Recognition of the LigA subunit by a helical minibinder

The LigA subunit of the aromatic-ring opening dioxygenase LigAB, from Alcaligenaceae, posed a problem of mixed chemistry. Its largely helical site set methionine, proline and aromatic rings among charged and hydroxyl-bearing side chains, so a partner had to cover nonpolar surface without stranding polar groups away from water.

Target sequence: MRETDVTQFLIDITRGQLKQAYAEDSQQVIAASPLSEAMRAAVREQDIAALWLAGVSPMALLYFARLCGWSMERYYACIGEAELTKADQAGSVSEARREPLQKRR

Starting binder, 81 residues: NSLEEAIKIARGKIKKLVEKMKKSMEETGFDDPEEGYEQTYFYFLLKLPALKREFKGYDSEEVEKILNEIFEEEYKKVMNQ

Predicted complex (target, then binder):
């Protein structure tokens, strides 16, 4: 499944033609989508980290997180941890246990 | 790398990052400039450790200052096109 297909789906349900249908019955909209089952599961479970790691366009993912009711603090923490986990899997020794990112004024 | 070479490499990478965020904002119809800056800076911070690797052997605090200055320059150039 290409990231552009997932990105377009997230745009469609947050800002496009599927917005109302998704609000009324998200399960049906997800089930009818052209996404792979892995990406359907990620959307269904609001797995923001999985969507980020799959390469979803950042602003589309932000809109989806907002649709799911996530705070910006939760969003930033989730993405930051996903990046740290990716670095660990690349063989780097993780030493960052501090808040990895800060909002710039 | 020499400092000059490291700066050139980092500038190219930061430019691409800012361009990617500009494209992402365009394709989603995002139109809040202040939040756009915040999201782009967040993305820059995620990449900051990798960017610092171009500056092996230089003071970490000085490198971060340089990288932040480059980010501000490239952000302004790309977003004001």
């Amino acid at each position: 499944m290409r990231e552009t297909d997932v990105t377009q789906f997230l745009i469609d349900i947050t800002r496009g033609q599927l917005k109302q249908a998704y609000a009324e019955d998200s399960q049906q909209v997800i089930a009818a989508s052209p996404l792979s089952e892995a990406m359907r599961a990620a959307v269904r479970e609001q797995d923001i980290a999985a969507l980020w790691l799959a390469g979803v366009s950042p602003m589309a993912l932000l809109y989806f997180a907002r649709l799911c009711g996530w705070s910006m603090e939760r969003y930033y923490a989730c993405i930051g941890e996903a990046e740290l986990t990716k670095a660990d899997q690349a063989g780097s020794v993780s030493e960052a246990r501090r808040e990895p990112l800060q909002k710039r004024r | 790398n020499s400092l000059e070479e490291a700066i050139k490499i980092a500038r190219g990478k930061i430019k691409k990052l800012v361009e990617k965020m500009k494209k992402s904002m365009e394709e989603t119809g995002f139109d809040d400039p202040e939040e756009g800056y915040e999201q782009t800076y967040f993305y820059f911070l995620l990449k900051l450790p990798a960017l610092k690797r171009e500056f092996k052997g230089y003071d970490s605090e000085e490198v971060e200052k340089i990288l932040n200055e480059i980010f501000e320059e490239e952000y302004k150039k790309v977003m004001n096109q």

All structures and outcomes were computed, with each verdict drawn from a modelled interface and none from an experiment. Each trial mutated the best binder so far, called the parent.

1. Engineered into the starting binder, F to L at position 30 and F to R at position 42 tightened predicted binding, and the variant became the parent. In a binder loop, F30 had rested against target M59 and Y63, which L30 only grazed. On helix 2, R42 kept the old ring's contact with target Y76 but not I79. The binder shifted, bringing its K20, K47 and P49 against target P58, E83 and L84, respectively. The gain may have come from this reseating, though neither mutation was tested alone.

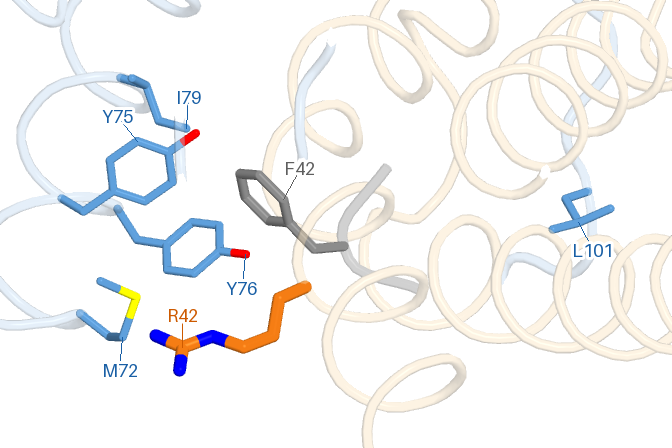
F to R at position 42 near target Y75, Y76 and I79, with the old side chain gray, the new one orange and target residues blue. Dashes in these pictures mark polar contacts in a single prediction; only those that persist from model to model count as bonds in the text.

2. Against the target, the variant with L to V at position 3 and Q to M at position 39 was predicted to perform far worse than the parent. Position 3 made no lasting contact in either form. On helix 2, M39 lay against target M59 and L62 but lacked glutamine's hydrogen bond to Y76, and binder Y43, K47 and P49 lost packing. The missing amide was a plausible cause, although it was not isolated.

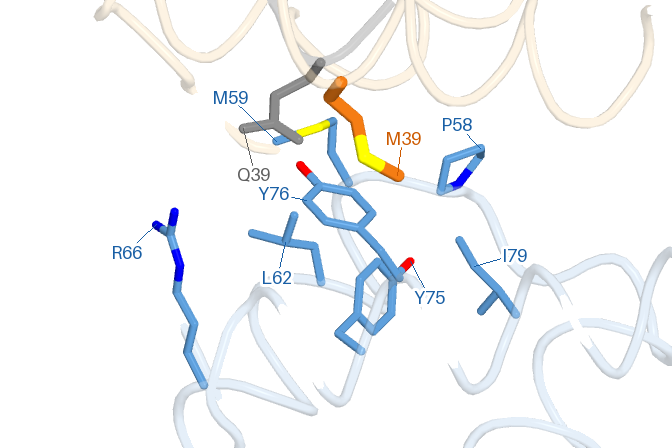
Q to M at position 39, with target M59, L62 and Y76.

3. With S to Y at position 24, the modelled grip on the target was far looser than before. From helix 1, the serine had hydrogen-bonded to target S57 and the backbone of M59 while nestling against that methionine. The variant could not be placed reliably on the target, which suggested that a niche suited to a small hydroxyl group had no room for a phenol ring.

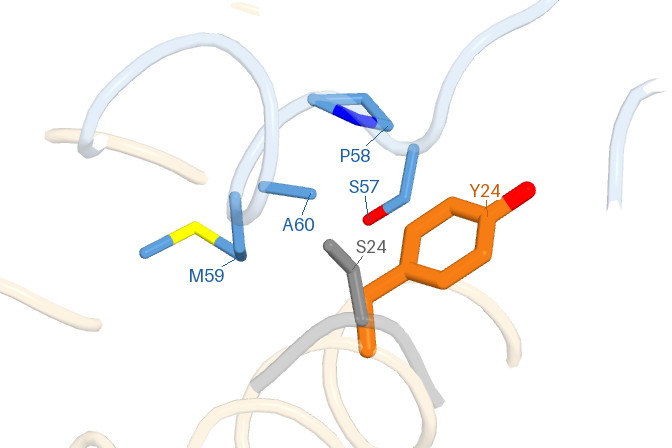
S to Y at position 24, with target S57, P58, M59 and A60.

4. Per the model, N to Y at position 1 probably impaired recognition of the target. The terminal asparagine had only brushed target R98, and tyrosine found no stable partner, while binder Q39 gained contact with target L62. These small changes did not explain the loss.

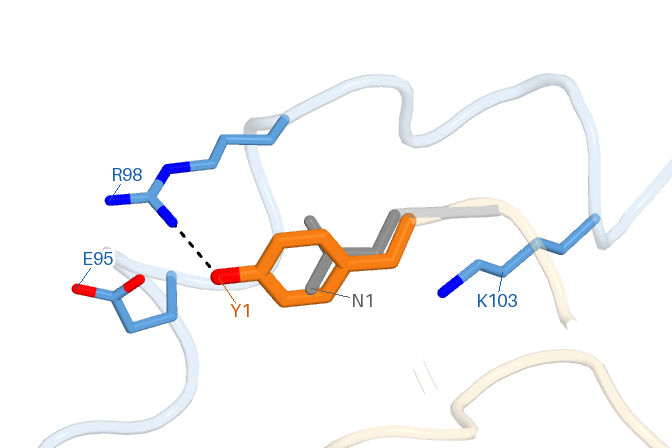
N to Y at position 1, with target E95, R98 and K103 and the old binder laid onto the new pose.

5. The prediction for Q to L at position 39 with R to H at position 53 was a setback. Leucine still touched target M59 but could not hydrogen-bond to Y76. Further along helix 2, position 53 traded faint contacts with target A87, D88 and R98 for faint ones with S92 and V93. Binder M25 and Y43 gained contacts, while L46 left target W52. As in trial 2, a nonpolar residue at 39 accompanied a decline, hinting that the amide mattered.

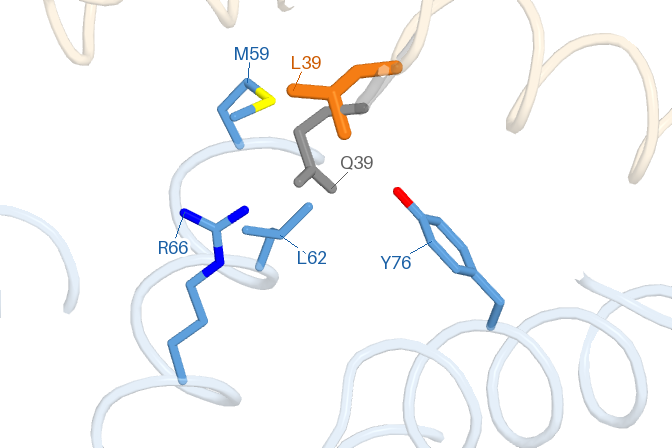
Q to L at position 39, with target M59, L62, R66 and Y76.

6. Carrying T to K at position 28 and K to L at position 56, the design was predicted to be a far weaker binder than the parent. T28 on helix 1 had fitted among target I11, M59, A60 and Y63, its backbone hydrogen-bonded to R15. The binder's loop residue K56 had formed a salt bridge with target E95. No dependable arrangement emerged for the variant. Forcing a long, charged side chain into nonpolar surroundings, removing the salt bridge, or both could have been responsible.

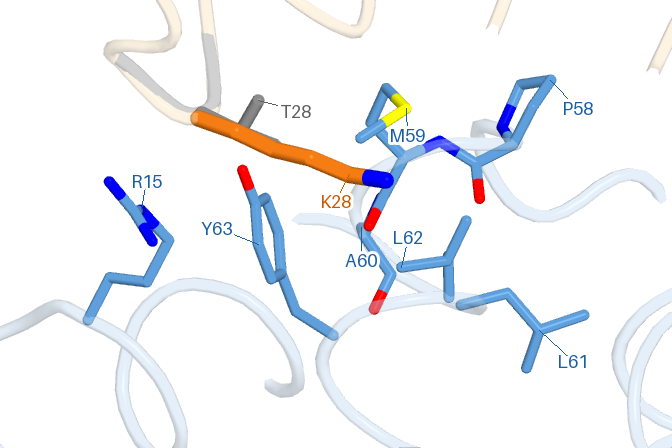
T to K at position 28, with target R15, M59, A60 and Y63 and the variant laid onto the parent's pose.

7. Engineered into the parent, E to D at position 27 and E to L at position 62 roughly preserved predicted binding. The shorter D27 on helix 1 lost the hydrogen bond to target S57 and merely skimmed I11, so that bond appeared dispensable here. Binder position 62, on helix 3, had no persistent contact before or after. Neither mutation was kept.

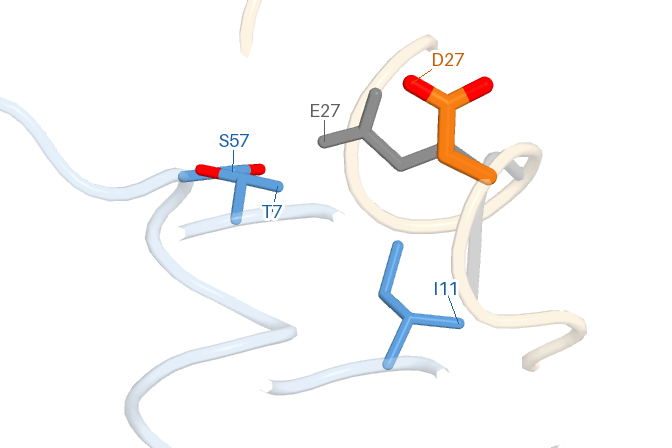
E to D at position 27, with target T7, I11 and S57.

8. Against the target, the variant with K to E at position 20 and E to Q at position 27 performed on par with the parent in the model. Reversing the charge at 20, on helix 1, removed a contact with target P58. Q27 retained the hydrogen bond to target S57, which evidently needed no negative charge. The parent stayed unchanged.

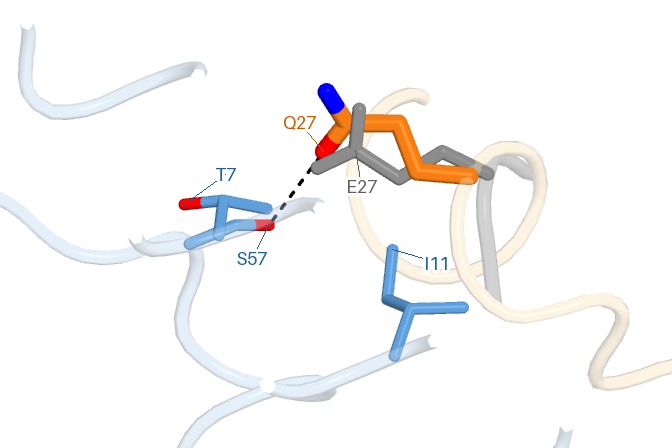
E to Q at position 27, with target T7, I11 and S57.

9. With S to G at position 24 and Y to L at position 58, the computed grip was looser than before. Glycine gave up serine's hydrogen bonds to target S57 and the M59 backbone, and binder E27 also let go of S57. Binder position 58, in a loop, engaged the target in neither form. Loss of the hydroxyl, perhaps compounded by glycine's poor support of helices, seemed the likelier explanation.

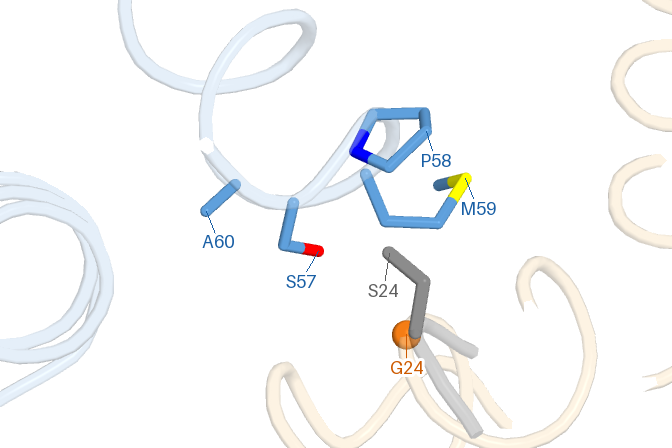
S to G at position 24, with target S57, P58, M59 and A60.

10. Per the model, E to T at position 27 probably impaired recognition. Threonine lost the hydrogen bond to target S57 and lightly touched I11. Aspartate had done the same in trial 7 without evident cost, so the missing bond was an incomplete explanation. Threonine's branching next to the backbone may have suited this helical position poorly.

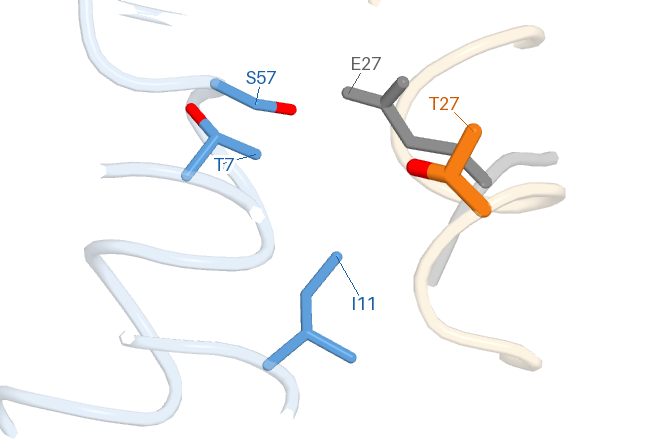
E to T at position 27, with target T7, I11 and S57.

11. The prediction for K to R at position 47 with R to F at position 53 was a neutral change. On helix 2, arginine maintained lysine's salt bridge to target E83, suggesting that either cation could serve, and F53 shed only marginal contacts. Binder Y43 gained hydrogen bonds to target Y75 and the P58 backbone, while binder L46 and P49 lost packing. The pair was not carried forward.

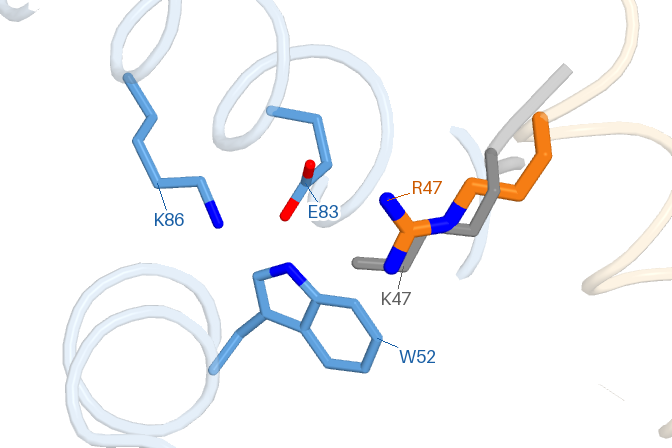
K to R at position 47, with target W52, E83 and K86.

12. Carrying N to Y at position 1 and E to A at position 62, the design was expected to bind far more weakly than the parent. Y1 again lost the glancing contact with target R98, and A62, like the glutamate, held no target residue. The binder shifted and its P49 left target L84. The direction agreed with trial 4, but the contacts did not account for so large a decline.

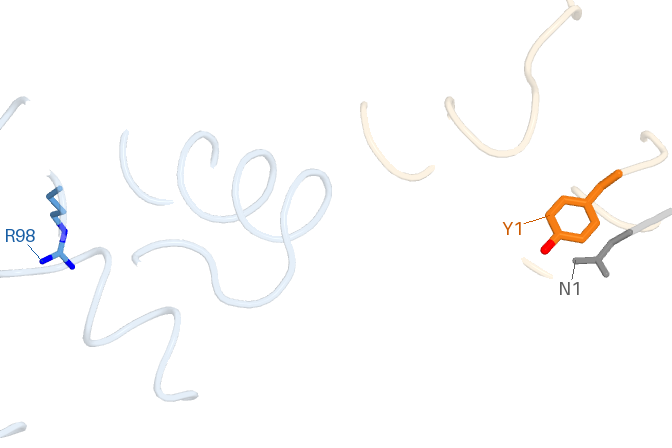
N to Y at position 1, with target R98.

13. Engineered into the parent, E to D at position 35 left predicted binding about the same. The shorter acid on helix 2 still formed the salt bridge to target R66. As the binder adjusted, its Y43 gained hydrogen bonds and its L46, K47 and P49 lost packing. The charge pair apparently tolerated either length, and the parent was retained.

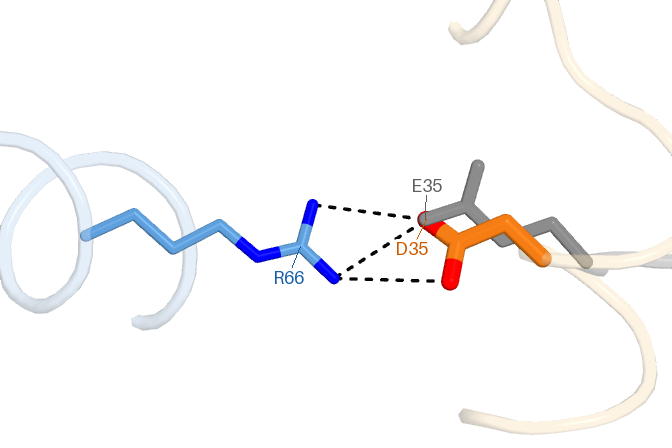
E to D at position 35, with target R66.

14. Against the target, the variant with M to F at position 25 and E to Q at position 27 was predicted to outperform the parent, and replaced it. On helix 1, M25 had scarcely reached target M59, whereas F25 packed against it, a pairing of ring and methionine that is often favorable. Q27 kept the bond to target S57. Binder Y43 gained hydrogen bonds to target Y75 and the P58 backbone, binder Q39 met target L62, and binder L46 left target W52. Q27 had belonged to a neutral pair in trial 8, which pointed toward F25 without isolating it.

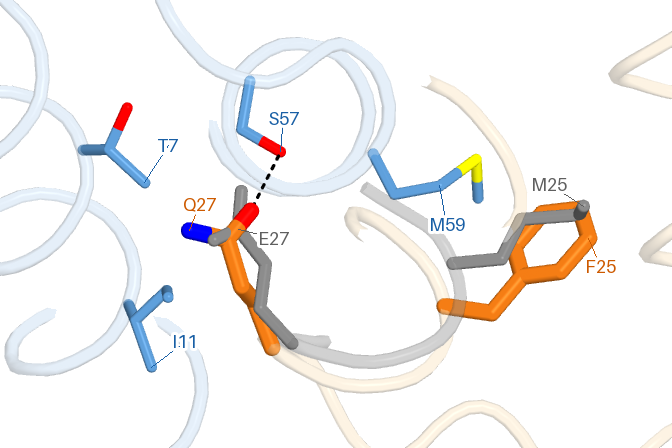
M to F at position 25 and E to Q at position 27, with target T7, I11, S57 and M59.

15. With A to I at position 50, the modelled grip was tighter than before, and this variant became the parent. Alanine on helix 2 had made no lasting contact, but isoleucine reached target E83, L84 and A87. Binder K47 meanwhile stopped packing against target E83 and moved clear of the like-charged K86. The larger side chain probably covered unused surface, and reduced repulsion may also have helped.

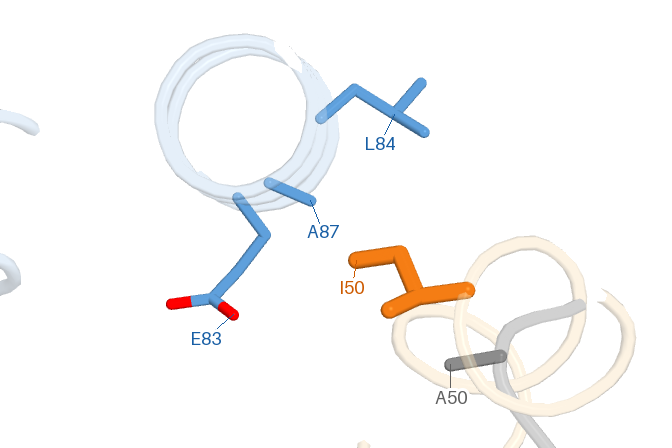
A to I at position 50, with target E83, L84 and A87.

16. Per the model, R to F at position 42 with I to M at position 50 probably impaired recognition. The restored F42 touched target I79 as well as Y76, but M50 lost isoleucine's hold on target E83, L84 and A87. Binder Y43 and L46 also stopped packing against target Y76, although L46 regained target W52. Flexible methionine may have been a poor substitute for compact isoleucine, but the mutations' effects could not be separated.

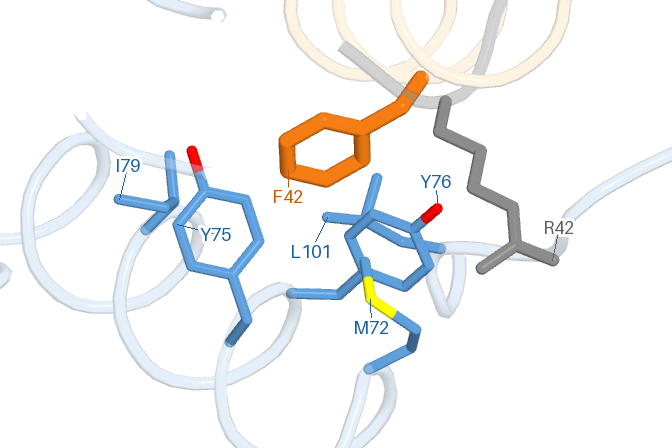
R to F at position 42, with target Y75, Y76 and I79.

17. The prediction for K to R at position 20 with N to Q at position 68 was a setback. Arginine kept lysine's contact with target P58, added W52 and G55, and hydrogen-bonded to the backbones of W52 and V56. Position 68, on helix 3, had no steady partner either way. The shifted binder, however, lost the salt bridge from its E35 to target R66 and the contact from its Q39 to target L62. Local gains may thus have been outweighed by losses elsewhere.

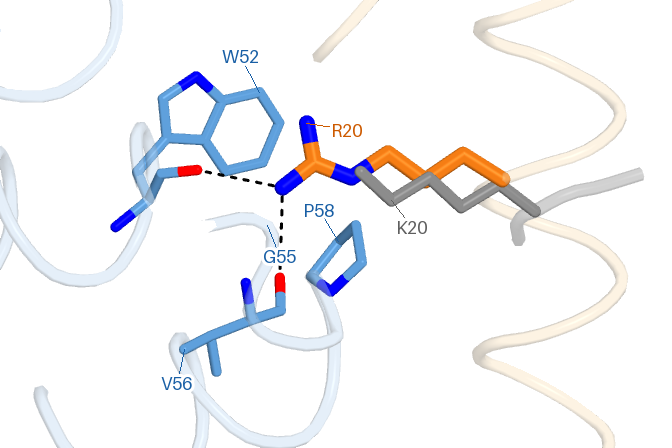
K to R at position 20, with target W52, G55, V56 and P58.

The best design was that of trial 15, whose confidently predicted interface ranked far above the start. It carried F to L at position 30, F to R at position 42, M to F at position 25, E to Q at position 27 and A to I at position 50.

Final binder: NSLEEAIKIARGKIKKLVEKMKKSFEQTGLDDPEEGYEQTYRYFLLKLPILKREFKGYDSEEVEKILNEIFEEEYKKVMNQ

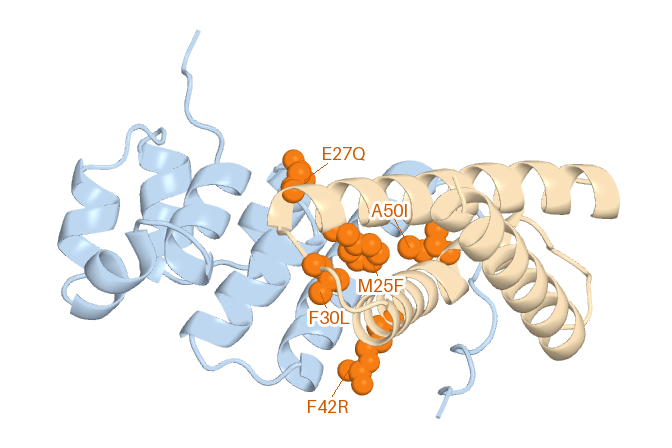
The whole final complex, with the target pale blue, the binder pale orange and side chains that differ from the start as orange spheres.

The predictions favored a binder whose first helix fitted closely around target S57, P58 and M59. That meant a small hydroxyl-bearing serine at 24, threonine at 28, nonpolar cover from M21 and F25, and glutamine or glutamate at 27. On the second helix, they favored an acid at 35 for target R66, glutamine at 39 for target Y76, and a cation at 47 for target E83. Binder R42, Y43 and L46 covered the surface around target Y76, and binder R53 paired with target D88. Isoleucine at 50, against target E83, L84 and A87, gave the only gain traced to a single mutation.

The predictions disfavored tyrosine at binder positions 1 and 24 and threonine at 27. On the less certain evidence of paired mutations, they also argued against glycine at 24, lysine at 28, nonpolar residues at 39, methionine at 50 and arginine at 20. Added packing fared best when the existing hydrogen bonds and salt bridges survived.